# Reading the interface between a minibinder and CsrD

The starting design is a 92-residue minibinder that lays its first strand alongside a strand of its target, the regulatory protein CsrD from Enterobacteriaceae. Every structure and binding verdict here is a computed prediction, not a measurement.

Target sequence: MRWRTLIEQMLSRGGPRIYQKPAVMKNGNVHHRELMCRIFDGTEEVISAEYLPMVLQFGLSEEYDRQQITRLIPFLSFWPEENLALQVTVESLIRPRFQRWLRDTLRKVRISGEILLG

Starting design: NEKEIYIRFSLNHLLQFAKYALKNRKNGSSSSDEEEFLDILERIYKAFRAHSKDDDDDDDDDSYFPFYVEPDNLGSEEGILKIFKSFLEALQ

Predicted structure:
């Protein structure tokens, strides 16, 4: 399957498949929950490290990020007490329209002001 | 108990973007903020390139530990610079 077809099919379906796993500190406590994106090419799952360069090449990064973040927003309620890590592309993050959208979206999720990792 | 939302980048994707942005650097009309951003991006790229040859880590989830992004920093050039400065500091 060609890269463009794979990515356009994923976008037409509303984004990638979302996976999650806990990131656990040495003391056994969960520090955060990591959210991961994969797409299926008909035979195997393709990890984001492999397909994101193509998303950049095709100029589809902003559409991709909006879809994957929108798709995971309902799942945020399943872990109300855990910190979450979102994947965001750099080229989307530097665009003002995307920044305003992301800011508004994160404000709805009620985020604390701390940056520190334990 | 307020939830914190962290951001992470795919390592492979970040390196591709950094390579593209730095390759085109000499064409830009320069604002001081744009030059500062490109300097930060170059330092990030060099730090990552030094580590990308390790065979210990081939998973796409091998990117950085997440870092917190204050939502009020989004929507302005100054705020974006703060975000990437914080990321660079976390690398060091």
């Amino acid at each position: 399957m060609r890269w463009r077809t794979l990515i356009e099919q994923m976008l037409s379906r509303g984004g990638p498949r979302i996976y999650q796993k806990p990131a656990v500190m040495k003391n056994g406590n969960v520090h955060h929950r990591e959210l991961m994106c994969r797409i299926f090419d008909g035979t195997e799952e393709v990890i984001s490290a492999e397909y994101l360069p193509m998303v950049l090449q095709f100029g589809l990064s902003e559409e991709y990020d909006r879809q994957q973040i929108t798709r995971l927003i309902p799942f945020l309620s399943f872990w109300p007490e855990e910190n979450l890590a979102l994947q965001v592309t750099v080229e989307s993050l530097i665009r003002p329209r995307f920044q305003r959208w992301l800011r508004d979206t994160l404000r709805k999720v009620r985020i604390s002001g701390e940056i520190l990792l334990g | 108990n307020e939830k914190e939302i962290y951001i992470r980048f795919s390592l492979n994707h970040l390196l591709q973007f950094a390579k593209y942005a730095l390759k085109n650097r000499k064409n830009g009309s320069s604002s001081s903020d744009e030059e500062e951003f490109l300097d930060i991006l170059e330092r990030i790229y060099k730090a990552f390139r030094a580590h990308s040859k390790d065979d210990d880590d081939d998973d796409d989830d091998d990117s950085y530990f997440p870092f917190y992004v204050e939502p009020d920093n989004l929507g302005s050039e100054e705020g974006i610079l703060k975000i990437f400065k914080s990321f660079l500091e976390a690398l060091q």

Binder Glu4, Tyr6 and Arg8 form backbone hydrogen bonds with target Leu84, Leu86 and Val88. Nearby, binder phenylalanines cover a hydrophobic patch formed by target Val90, Leu93 and Ile94.

Substitutions always name binder residues. Each variant is built on, and compared with, the baseline: the best design so far.

## The third helix

Binder Glu77 has no steady target contact. Is Glu77Asn worth pursuing?

Prediction: Yes, it is expected to bind better, and it becomes the baseline. Asn77 hydrogen-bonds to target Gln99 through both backbone and side chain, probably anchoring this helix.

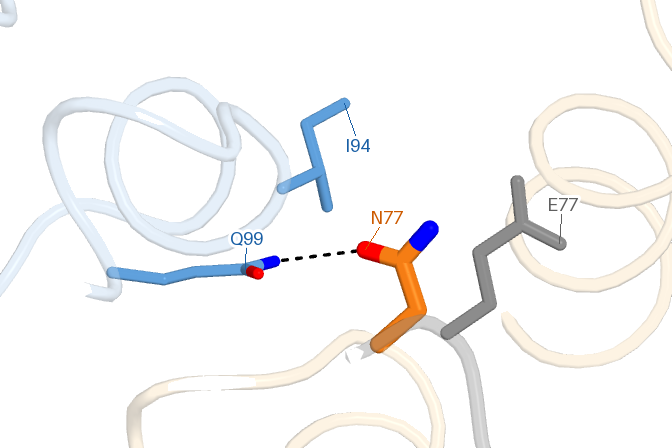
Glu77Asn near target Ile94 and Gln99, with the old side chain gray, the new one orange and target residues blue. Here and below, any dashes link polar atoms that lie close in one sampled model; the discussion ignores those that don't recur across predictions.

Binder Ile80 rests against target Leu93 and Gln99. How does Ile80Leu compare with the baseline?

Prediction: Its modelled affinity falls short. Leucine keeps both partners and adds target Ile94, but binder Phe84 loses target Val90. The different branching may disturb neighbouring packing.

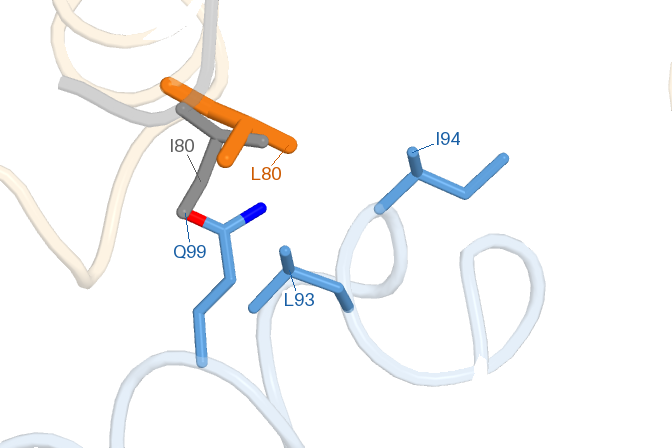
Ile80Leu with target Leu93, Ile94 and Gln99.

Would Ile80Thr, at that same site, lose grip on the target?

Prediction: Yes, its computed grip loosens greatly. Threonine hydrogen-bonds to target Gln99 but gives up Leu93, suggesting that a polar bond cannot replace isoleucine's nonpolar fit.

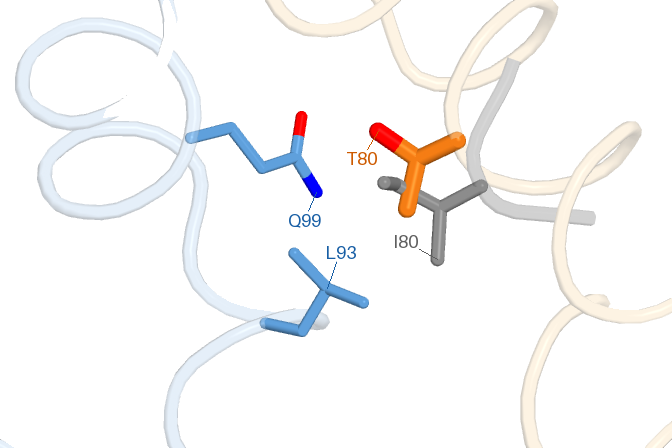
Ile80Thr with target Leu93 and Gln99.

Binder Asn77 holds target Gln99 through backbone and side chain. Is Asn77Ile worth taking further?

Prediction: No, it is expected to bind worse. Isoleucine only grazes Gln99, and the hydrogen bonds disappear, supporting the idea that this position benefits from an amide.

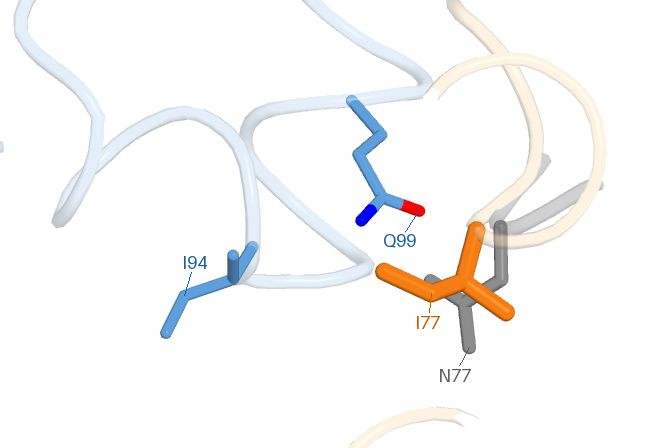
Asn77Ile beside target Ile94 and Gln99.

## The first helix and paired strand

Binder His13 touches target Leu52, Leu56, Thr89 and Glu91, hydrogen-bonding to the last. How does His13Val measure up?

Prediction: Its computed affinity is below the baseline's. Valine retains only Leu52; it cannot make the hydrogen bond and is probably too short to span the site.

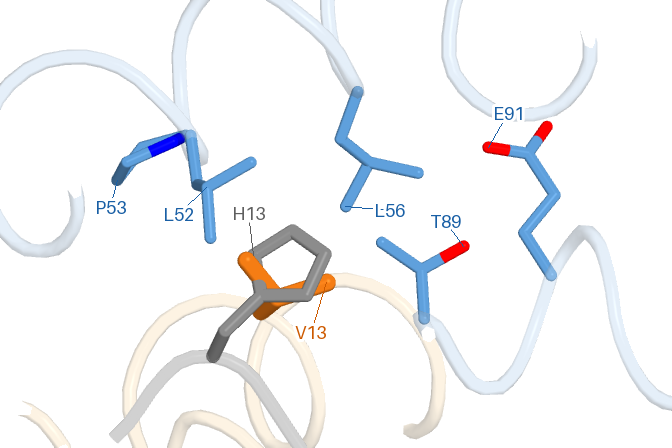
His13Val among target Leu52, Leu56, Thr89 and Glu91.

Binder Glu4 contacts target Asn83 and Leu84, binder Leu74 meets target Leu102 and Arg103, and binder Phe84 covers target Val90 and Ile94. Would Glu4Ser + Leu74Met + Phe84Glu loosen the hold?

Prediction: Yes, modelled binding is far worse, with no reliable placement on the target. A charge facing the hydrophobic patch is a plausible cause, though no substitution is isolated.

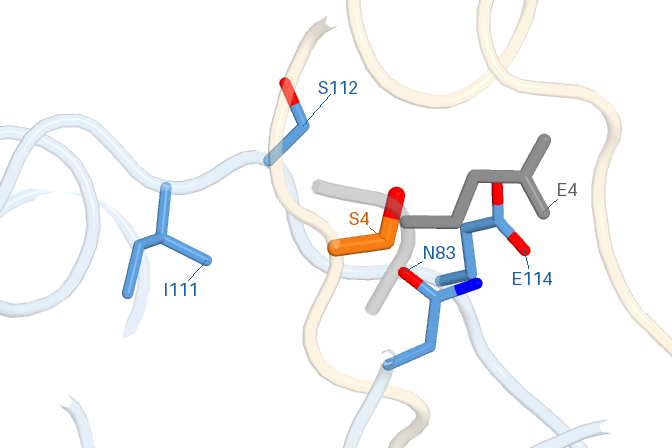
Glu4Ser with target Asn83, Ile111, Ser112 and Glu114.

Besides its strand pairing, binder Arg8 contacts target Leu35 and Gln87. Binder His13 bonds to target Glu91, and binder Glu70 forms a salt bridge with target Arg110. Is Arg8Gln + His13Leu + Glu70Asn worth pursuing?

Prediction: No, expected binding drops sharply, and the bound arrangement is uncertain. Several polar interactions may be lost together, but their contributions cannot be separated.

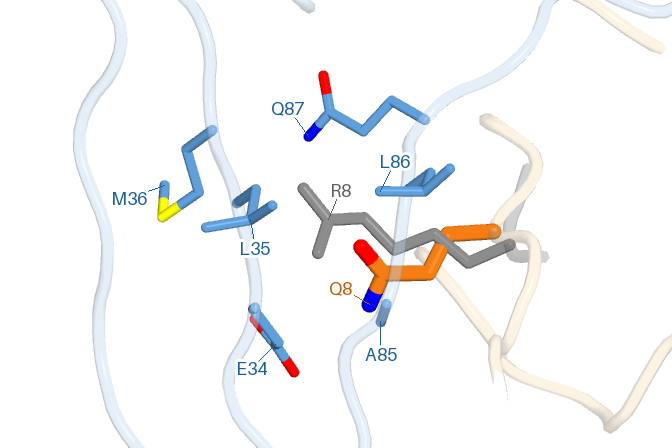
Arg8Gln near target Glu34, Leu35 and Gln87.

## The loops and second helix

Binder Pro71 lies against target Leu106 and Arg110. Where does Pro71Ala stand against the baseline?

Prediction: It trails in modelled affinity. Alanine merely brushes those residues and target Arg103, so proline's ring probably supplies useful packing, and perhaps loop rigidity.

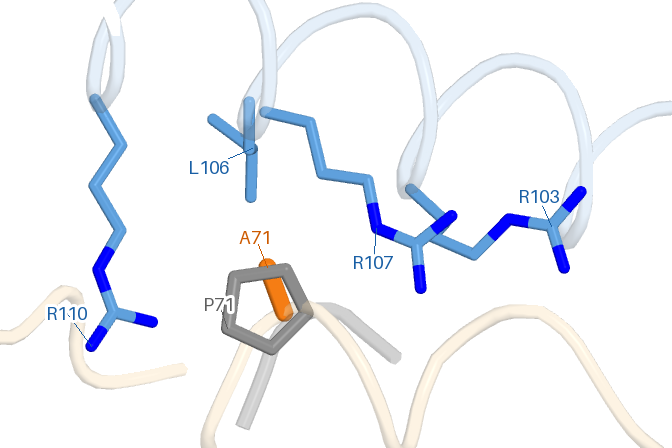
Pro71Ala with target Arg103, Leu106, Arg107 and Arg110.

Binder Phe37 covers target Ile94. Would Phe37Asp cost the design its grip?

Prediction: Yes, computed binding is much weaker, and no dependable pose emerges. Aspartate likely suits this nonpolar surface poorly and may also unsettle the binder's fold.

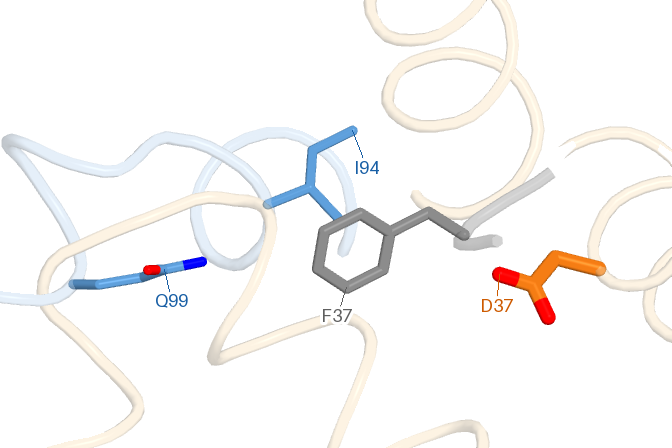
Phe37Asp laid onto the earlier design's pose, near target Ile94 and Gln99.

Binder Glu2 forms a salt bridge with target Arg110 but sits near the like charge of target Glu114. Binder Gln16 touches target Pro53. Is Glu2Gln + Gln16Glu worth adopting?

Prediction: Not for binding, which is expected to stay about the same, so the baseline stands. Gln2 hydrogen-bonds to Glu114, while Glu16 has no steady partner. Relieved repulsion may offset the lost contacts.

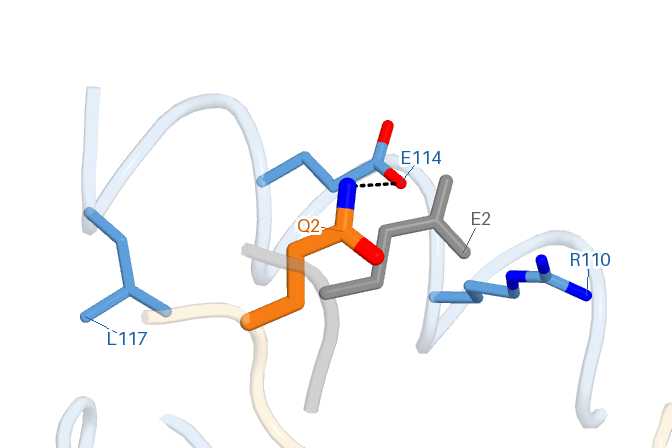
Glu2Gln with target Arg110, Glu114 and Leu117.

Binder Lys3 bonds to the backbone of target Leu76 and touches target Pro80; binder Ile80 meets target Leu93 and Gln99. How does Lys3Met + Ile80Asn compare?

Prediction: It falls far short in computed affinity and cannot be placed confidently. The threonine result makes a polar residue at position 80 suspect, although Lys3Met may contribute.

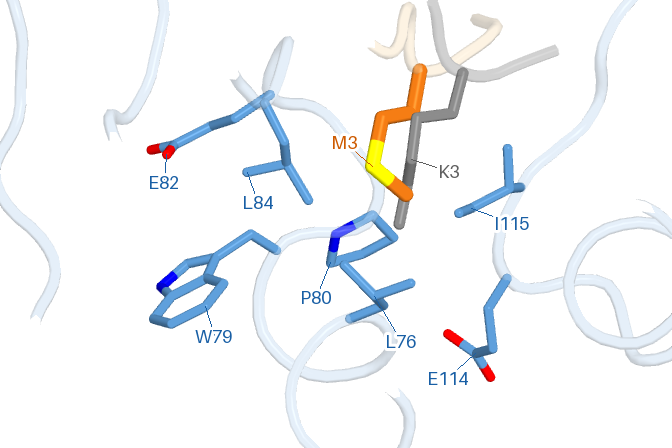
Lys3Met near target Leu76, Trp79, Pro80 and Glu82.

## The strand and its surroundings

Binder Glu4 contacts target Asn83 and Leu84, while binder Gly75 skims target Gln99, Arg100 and Arg103. Would Glu4Lys + Gly75Asp weaken the hold?

Prediction: Yes, the modelled hold loosens. Lys4 preserves the strand contacts, and Asp75 remains peripheral. Binder His13 and Phe84 lose packing against target Glu91 and Ile94, respectively, but the local contacts do not explain why.

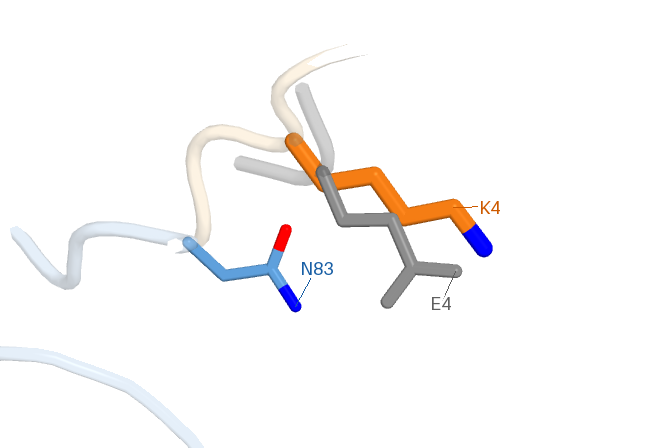
Glu4Lys beside target Asn83.

Binder Arg8 bonds to the backbone of target Leu35 and leans on target Gln87. Is Arg8Met worth pursuing?

Prediction: Yes, it is expected to bind better and is carried forward. Methionine loses the Leu35 bond but keeps the strand pairing and lies across target Glu34, Ala85, Leu86 and Gln87. Binder Tyr64 also gains target Met36 and Gln87. A flexible, uncharged chain seems to fit this surface more snugly.

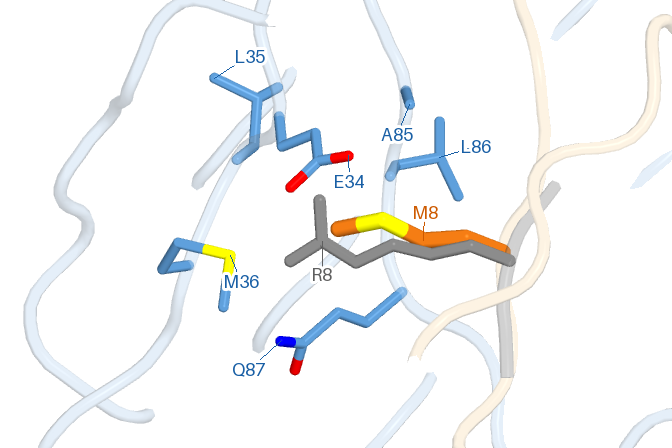
Arg8Met with target Glu34, Leu35, Ala85, Leu86 and Gln87.

## Along the target's helices

The binder's own Glu34 scarcely reaches target Arg95. How does Glu34Lys compare with the baseline?

Prediction: It matches closely in computed affinity and is not kept. Lysine finds no steady partner, suggesting that charge matters little here.

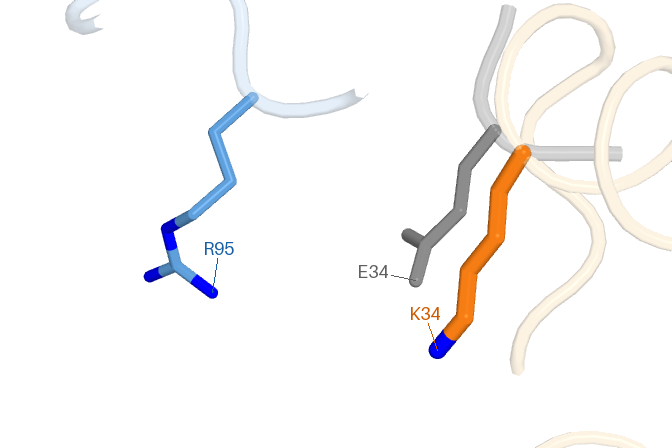
Binder Glu34Lys near target Arg95.

Binder Pro71 now touches target Leu106, Arg107 and Arg110, and binder Phe84 covers target Val90 and Ile94. Would Pro71Trp + Phe84Leu lose grip?

Prediction: Yes, its modelled grip slackens. Trp71 keeps proline's partners, but Leu84 has no steady contact, and binder Glu70 loses its salt bridge to target Arg110. Uncovering the patch may matter, though either substitution could be responsible.

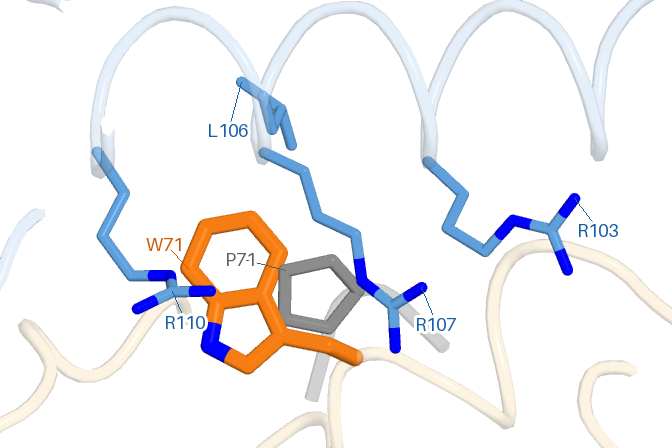
Pro71Trp with target Arg103, Leu106, Arg107 and Arg110.

Binder Leu74 nestles against target Leu102 and Arg103. Is Leu74His worth taking further?

Prediction: No, it is expected to bind far worse, with no trustworthy pose. A flat, polar ring probably replaces leucine's aliphatic packing poorly.

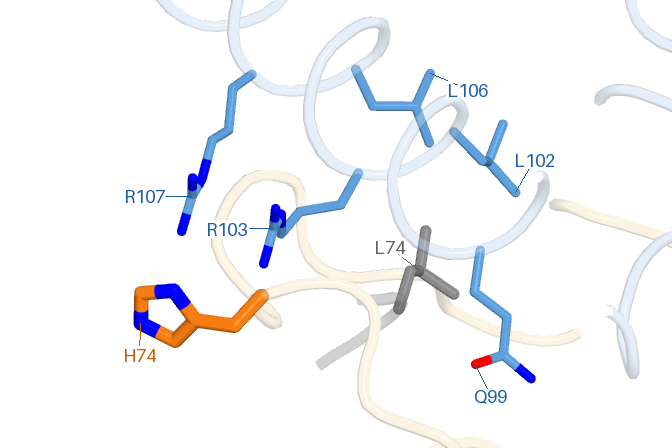
Leu74His laid onto the earlier design's pose, near target Gln99, Leu102 and Arg103.

## Around the binder's two strands

Binder Lys3 now bonds to the backbones of target Leu76 and Trp79, while binder Tyr68 grazes target Arg110. How does Lys3Gln + Tyr68Leu measure up?

Prediction: It outperforms the baseline in modelled affinity and replaces it. Gln3 keeps both bonds, adds one to the backbone of target Glu82 and touches target Pro80. Leu68 has no steady contact. An amide, able to donate and accept hydrogen bonds, plausibly suits this loop, but neither substitution is tested alone.

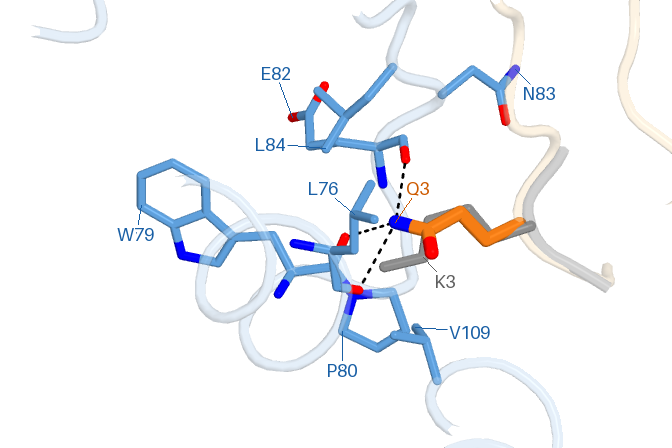
Lys3Gln with target Leu76, Trp79, Pro80 and Glu82.

Binder Phe9 covers target Val90 and Leu93, binder Tyr20 touches target Leu56, and binder Pro66 just reaches target His32. Would Phe9Leu + Tyr20Glu + Pro66Tyr loosen the grip?

Prediction: No, the computed grip tightens, and all three are kept. Leu9 meets target Val88 and Leu93, while Glu20 has no steady partner. Tyr66 lies against target His32 and Ala85 and hydrogen-bonds to target Glu34. Elsewhere, binder Asp33 gains a salt bridge with target Arg95. Broader coverage may explain the gain, which belongs to the combination.

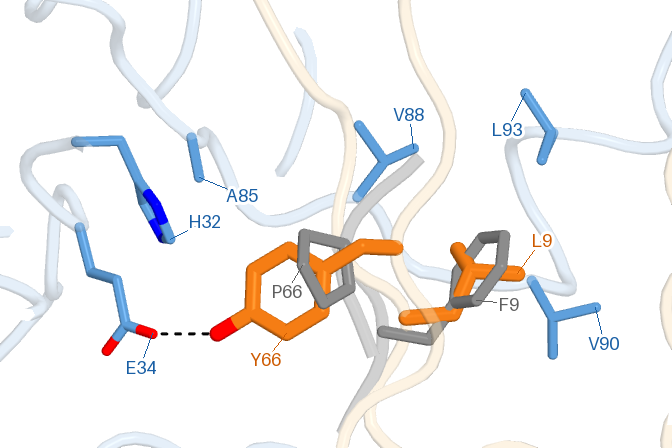
Phe9Leu and Pro66Tyr with target His32, Glu34, Ala85, Val88, Val90 and Leu93.

## The whole interface

The best design carries Lys3Gln + Arg8Met + Phe9Leu + Tyr20Glu + Pro66Tyr + Tyr68Leu + Glu77Asn. It is predicted to bind far better than the start, with a confidently modelled interface.

Final design: NEQEIYIMLSLNHLLQFAKEALKNRKNGSSSSDEEEFLDILERIYKAFRAHSKDDDDDDDDDSYFYFLVEPDNLGSNEGILKIFKSFLEALQ

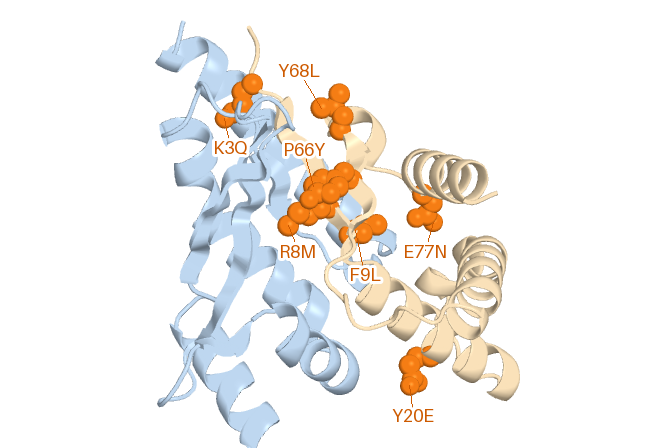
The final complex, with the target pale blue, the binder pale orange and side chains that differ from the start as orange spheres.

So what does CsrD want? The predictions favor a binder strand paired with target Leu84 through Val88, with methionine at binder position 8. They favor well-fitted nonpolar side chains against the target's helices: binder Phe37, Pro71, Leu74, Ile80 and probably Phe84. Polar groups do well with specific partners, as binder His13 has in target Glu91 and binder Asn77 in target Gln99. Binder Gln3, Leu9 and Tyr66 have support only within combinations.

The predictions argue against placing charged or polar groups at the hydrophobic anchors, shrinking binder His13 or Pro71, and assuming that similar side chains are interchangeable: at binder position 80, even leucine falls short of isoleucine.